# Side-chain preferences of a minibinder against a Flavobacteriaceae receiver domain

The starting design is a 64-residue minibinder that lays an N-terminal loop and two helices against a cyclic-phosphate processing receiver domain-containing protein from Flavobacteriaceae.

Target: MKKLFLDDVRTIDMIYDKSMESEFDIVRTFDEFVAYINKNGLPNYISFDNDLGLGEDGKIAPDGLAAAKWLVYESGLDLKDLEFYVHSANPVAAEQIKGLLTNYIKHLKATE

Starting design: QPPVFHHPPGSTVSRSSLRERASRIRKKIRRLPSVEDPEAKAYLARIIEQDLAELAFLAEFPEQ

This is the structural model for those sequences.
Amino acid sequence: MKKLFLDDVRTIDMIYDKSMESEFDIVRTFDEFVAYINKNGLPNYISFDNDLGLGEDGKIAPDGLAAAKWLVYESGLDLKDLEFYVHSANPVAAEQIKGLLTNYIKHLKATE
Amino acid sequence: QPPVFHHPPGSTVSRSSLRERASRIRKKIRRLPSVEDPEAKAYLARIIEQDLAELAFLAEFPEQ
Repeated sequence: MKKLFLDDVRTIDMIYDKSMESEFDIVRTFDEFVAYINKNGLPNYISFDNDLGLGEDGKIAPDGLAAAKWLVYESGLDLKDLEFYVHSANPVAAEQIKGLLTNYIKHLKATE
Repeated sequence: QPPVFHHPPGSTVSRSSLRERASRIRKKIRRLPSVEDPEAKAYLARIIEQDLAELAFLAEFPEQ
């Protein structure tokens, strides 16, 4: 199972050691993130950006927080063993994503 | 408020990765004049500035 890297511009070696590059698949948009997971199942590790730019319609695209919310609220997947990192340069968005996922996974483990 | 850039200590960034990053940033720059919604335009401009600042940061870790 590959790790997943959600980012509209970055390559792996910007965030991780280059030796890890072959461990990741990259998705560039919210829609690609959803499609990847629906096709391949939940990765064991996800690295999140937040800002994913504009959609083709010229409006602000769904971001990394939207992807994290999709995992928690819509995907129906068991996130209990998911590991993640938030590599966004935006510290507020990073805390929002981290808080959402950490609190939800803590809840799942507490209800086993 | 200020951005926080991530890169592992002791690691490098390949020239091809820096070129790809630059190419994707150029696409955003080229799109900016055609963005009509003021909120979306301001958002894209801010992202471009952050992306360029990070590129400059990463240029300090070139492969040998």

The binder's N-terminal loop runs past the target's A89 and D13–D17. Helix 1 faces the target's D8–M14 stretch and R28, while helix 2 covers the target's D51–I60 loop and reaches R10 and M14. All structures and binding effects described here are computed rather than measured. Each candidate carries substitutions in the binder and is compared with the template, the best design up to that point.

## The helices opposite the target's R10, T11 and R28

E20A+E39T is predicted to be damaging. The binder's E20 forms a salt bridge with the target's R28, whereas alanine has no charge and only grazes T11. On helix 2, threonine gives up most of the packing of E39 against the target's I60. Either loss could contribute, and the starting design remains the template.

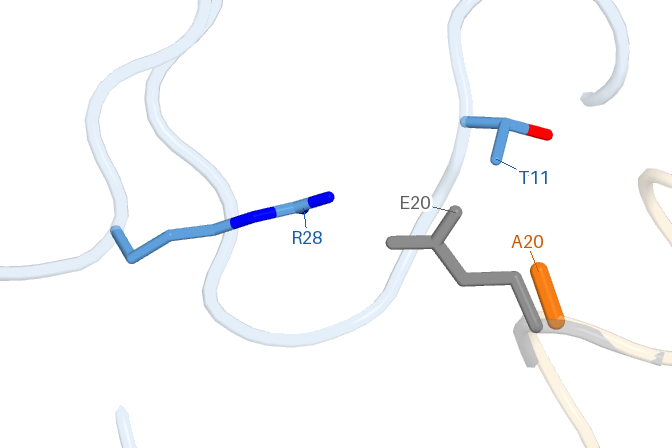
E20A beside the target's T11 and R28, with the old side chain in gray, the new one in orange and target residues in blue. These views use one predicted model apiece and draw its polar contacts as dashes; a bond that most other predictions lack is treated as absent in the text.

With S17R, predicted affinity decreases. Serine hydrogen-bonds to the target's T11 and D13, while arginine packs against them and forms salt bridges with D13 and E21. The binder's S14 also loses its hydrogen bonds to D13, which suggests that the long side chain disturbs a close polar fit worth more than the new charge pairs.

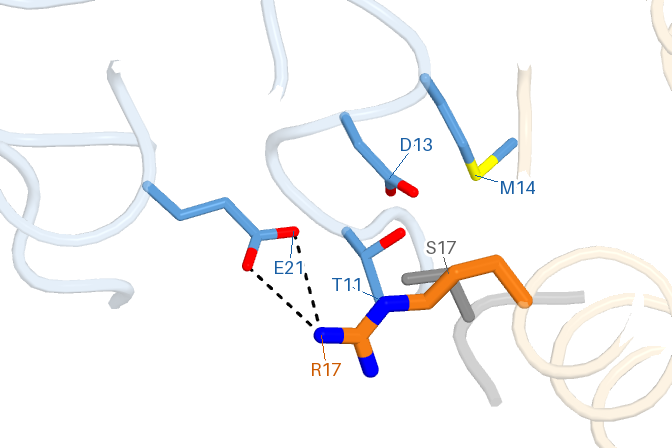
S17R with the target's T11, D13, M14 and E21.

E54L is predicted to be severely damaging. Glutamate lies against the target's R10 and pairs with its charge, which leucine cannot do. The candidate has no reliably modelled binding mode, so its contacts cannot explain the size of the effect. The template is unchanged.

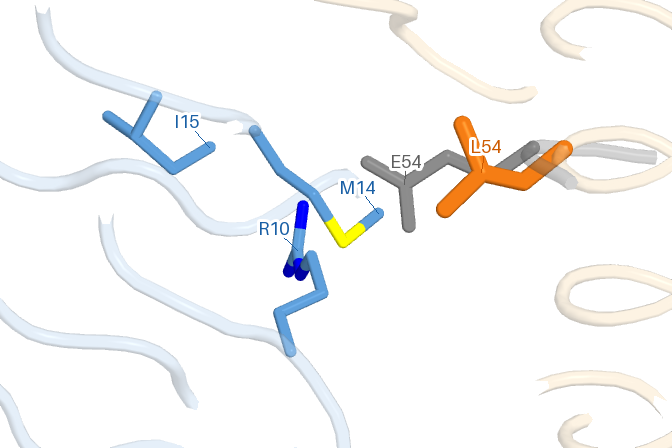
E54L near the target's R10, M14 and I15.

## Around the target's D51 and V9

Q50R+P62V is predicted to be advantageous and becomes the template. Glutamine scarcely reaches the target's D51, but arginine forms a salt bridge with it and packs against both D51 and A89. Position 62 makes no stable contact as either proline or valine. The new charge pair is the likelier cause, although the two substitutions are not separated.

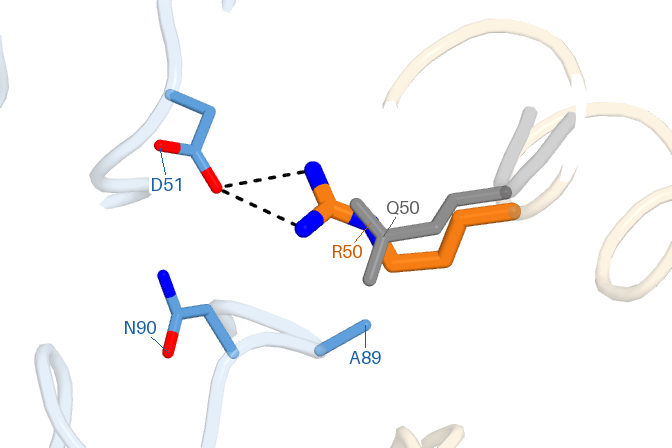
Q50R with the target's D51, A89 and N90.

Predicted affinity increases with R21M, which is also carried forward. Arginine packs on the target's V9 and M14 but brings a positive charge close to R10. Methionine keeps that packing and extends it to R10, so a neutral, flexible chain probably fills the site without the repulsion. The gain comes despite the binder's H6 losing contact with the target's Y85, H87 and S88.

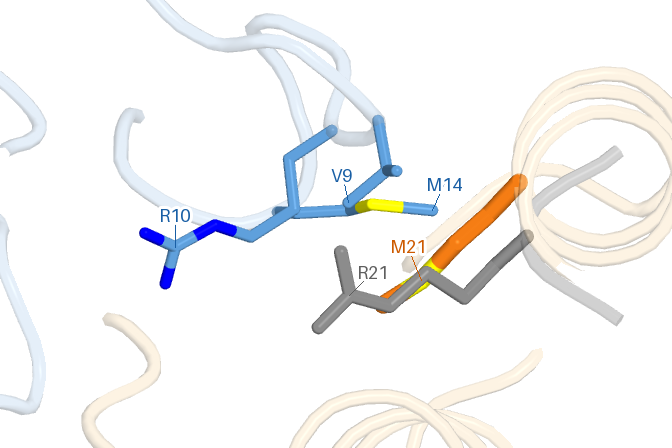
R21M among the target's V9, R10 and M14.

R50K leaves predicted affinity essentially unchanged. Lysine keeps the salt bridge to the target's D51, though packing on that residue by positions 50 and 43 is lost. A positive charge seems to be the useful feature here. Like any candidate that merely matches the template, this one is not carried forward.

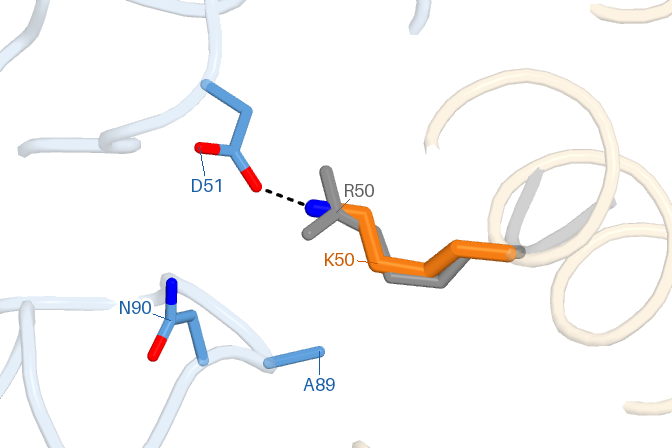
R50K with the target's D51, A89 and N90.

Y43R is predicted to be damaging and is set aside. Tyrosine hydrogen-bonds to the target's D51 and lies across D51, G53, L54 and I60. Arginine makes a salt bridge with D51 but packs only on I60, and the binder's A40 loses contact with the target's L54. Charge appears to be a poor exchange for a broad ring covering this loop.

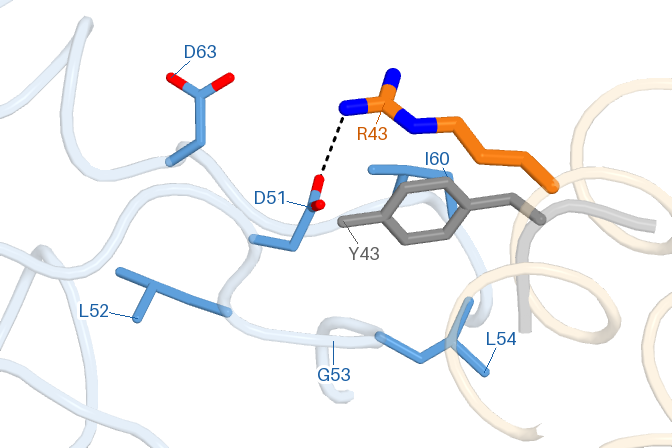
Y43R against the target's D51–L54, I60 and D63.

## The rim near the target's R10, T11 and M14

H6E+E54K is predicted to be tolerated. Position 6 only brushes the target's M14 before and after. Lysine at 54 still packs on the target's R10, but replaces the salt bridge with neighboring like charges. The contacts do not explain why this passes when leucine does not. The position may need a hydrophilic side chain more than a particular charge.

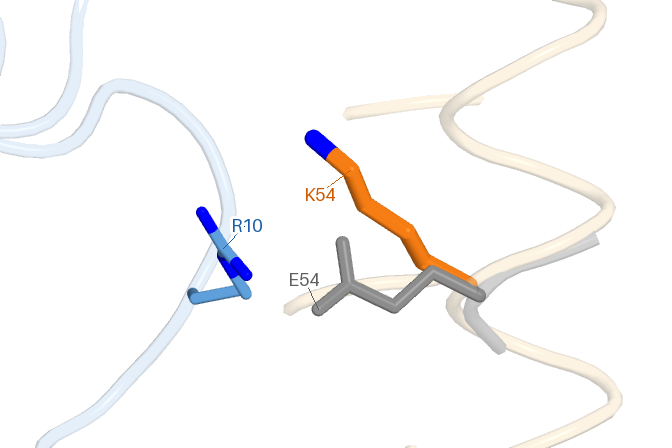
E54K beside the target's R10.

L58Q makes no appreciable difference to predicted affinity. Glutamine packs on the target's M14, as leucine does, and adds a hydrogen bond to its backbone. This contact apparently does not require a purely hydrophobic side chain.

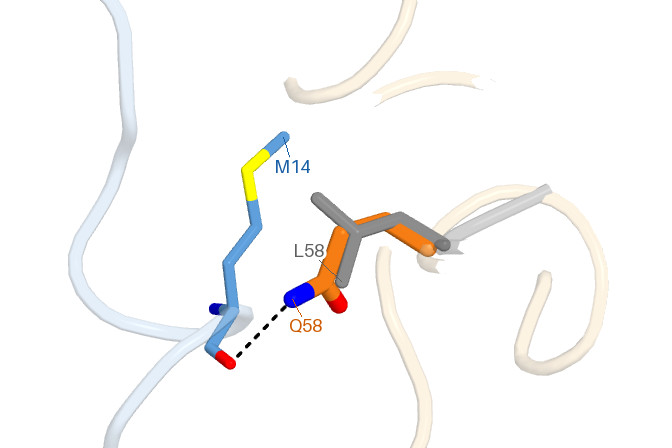
L58Q next to the target's M14.

Predicted affinity also holds steady with E20V. Valine gives up the salt bridge to the target's R28 and packs on T11, while the binder's R24 gains a hydrogen bond to the backbone of the target's D8. The bridge therefore seems replaceable. The earlier decrease with E20A+E39T could reflect alanine's poorer packing, the change at 39, or both.

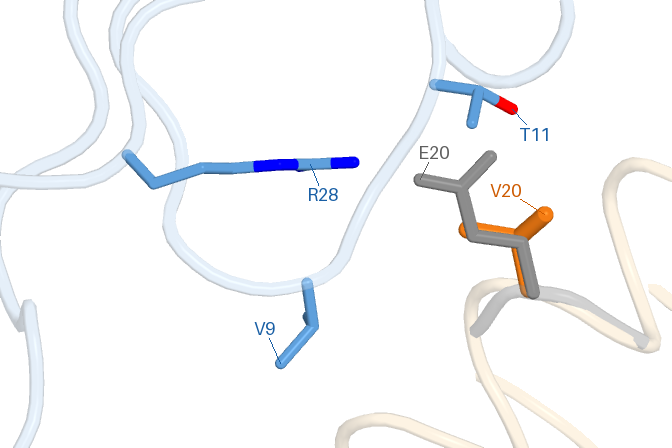
E20V with the target's V9, T11 and R28.

L58F is predicted to be tolerated. The larger ring keeps leucine's contact with the target's M14 and also reaches R10, but the added surface brings no computed benefit.

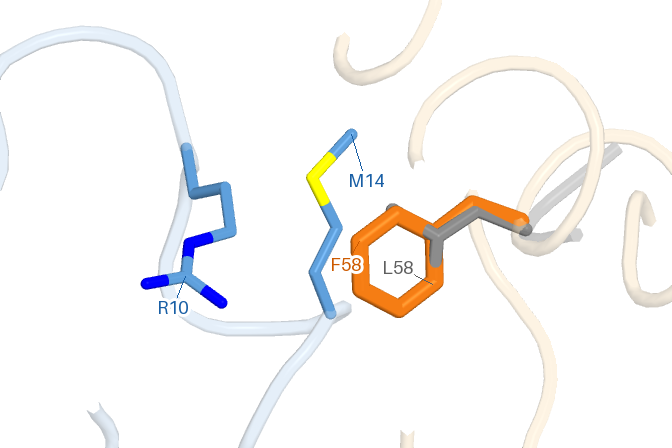
L58F against the target's R10 and M14.

## The N-terminal loop and the contacts of helix 2

For P3I+E39Y, the predicted effect is neutral. Isoleucine, like proline, makes only glancing contact with the target's A89, and the binder's V4 loses its backbone hydrogen bond to that residue. Tyrosine at 39 packs on the target's I60, which glutamate hardly meets in the current template. These changes may offset each other, or each may matter little.

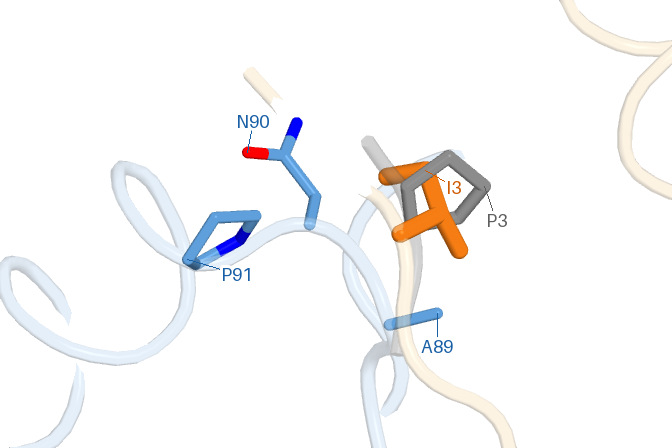
P3I near the target's A89, N90 and P91.

L58I leaves predicted affinity where it was. The branched isomer still packs on the target's M14, consistent with a permissive site. Elsewhere, the binder's H7 loses contact with the target's D13 and M14, while H6 gains contact with I15 and Y85.

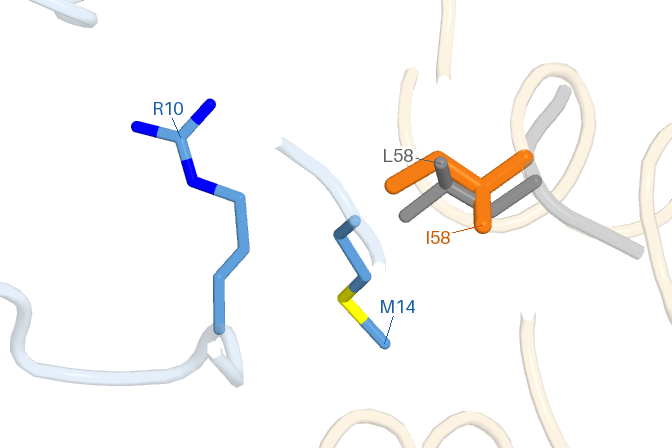
L58I with the target's R10 and M14.

P2F+E54D is predicted to be tolerated. Proline at 2 grazes the target's P91, and phenylalanine finds no lasting partner. The shorter aspartate at 54 barely reaches the target's R10 and loses the salt bridge. As with lysine, this suggests that a hydrophilic residue can serve here without the charge pair.

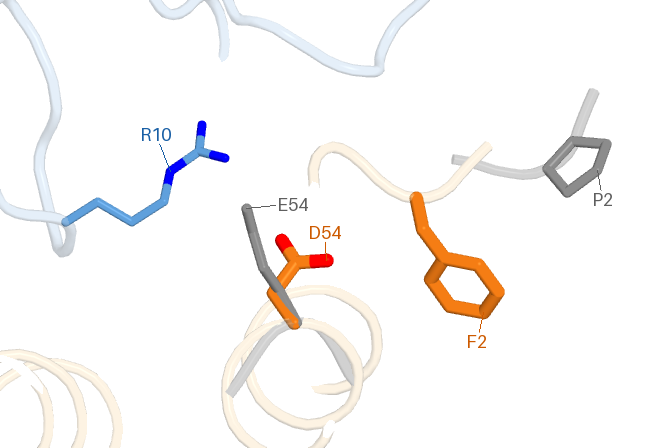
P2F+E54D, with the old binder laid onto the new pose and the target's R10 drawn.

With P8Y, predicted affinity is again about the same. Packing shifts from the target's I15 and Y16 to Y16 and D17. The binder's H7 and S11 lose hydrogen bonds, while H6 engages the target's Y85 and H87. The loop seems able to trade one set of contacts for another at little cost.

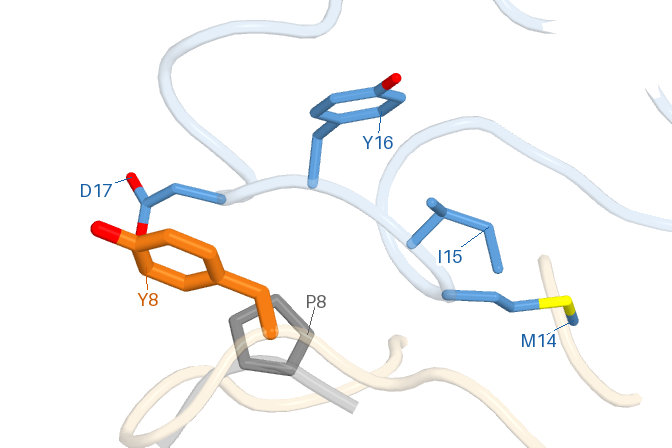
P8Y alongside the target's M14, I15, Y16 and D17.

V13P+Y43F is predicted to be tolerated. Proline weakens valine's packing on the target's D13 and M14. Phenylalanine loses the hydrogen bond to the target's D51 but still covers D51, G53, L54 and I60. Together with Y43R, this suggests that the ring matters more than the hydroxyl.

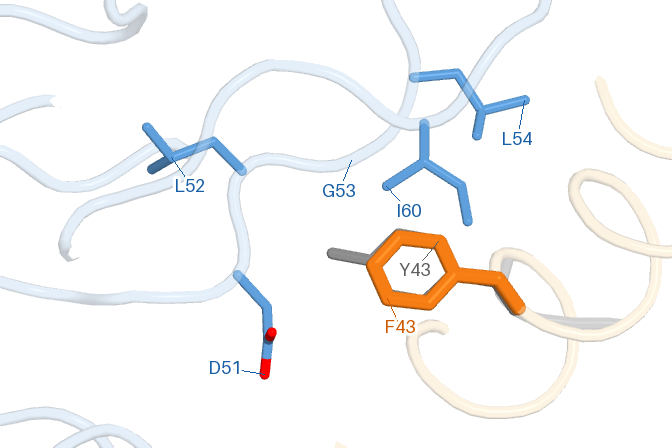
Y43F against the target's D51–L54 and I60.

## The complete interface

The best design is R21M+Q50R+P62V. Its predicted affinity is far higher than that of the starting design, and its interface is modelled with confidence.

Final design: QPPVFHHPPGSTVSRSSLREMASRIRKKIRRLPSVEDPEAKAYLARIIERDLAELAFLAEFVEQ

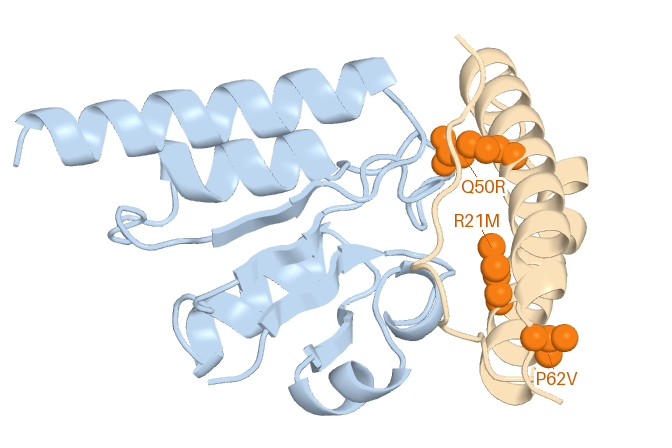
The final complex, with the target in pale blue, the binder in pale orange and side chains that differ from the start as orange spheres.

The predictions favor a neutral, hydrophobic side chain such as methionine at binder position 21, against the target's V9, R10 and M14. Opposite the target's D51 they favor arginine or lysine at 50, along with an aromatic ring at 43 that spans G53, L54 and I60. At 17 they prefer the small, hydrogen-bonding serine beside the target's T11 and D13. Position 54, next to the target's R10, accepts glutamate and, in paired substitutions, aspartate or lysine.

The binder's K28 pairs with the target's D8, and R31, V35, A40 and L44 gather around the target's L54, but these positions are untested. Position 58 and the sampled N-terminal loop positions allow varied side chains without predicted gain, and position 20 accepts glutamate or valine. The predictions argue against arginine at 17, 21 or 43, against combining E20A with E39T, and most strongly against leucine at 54.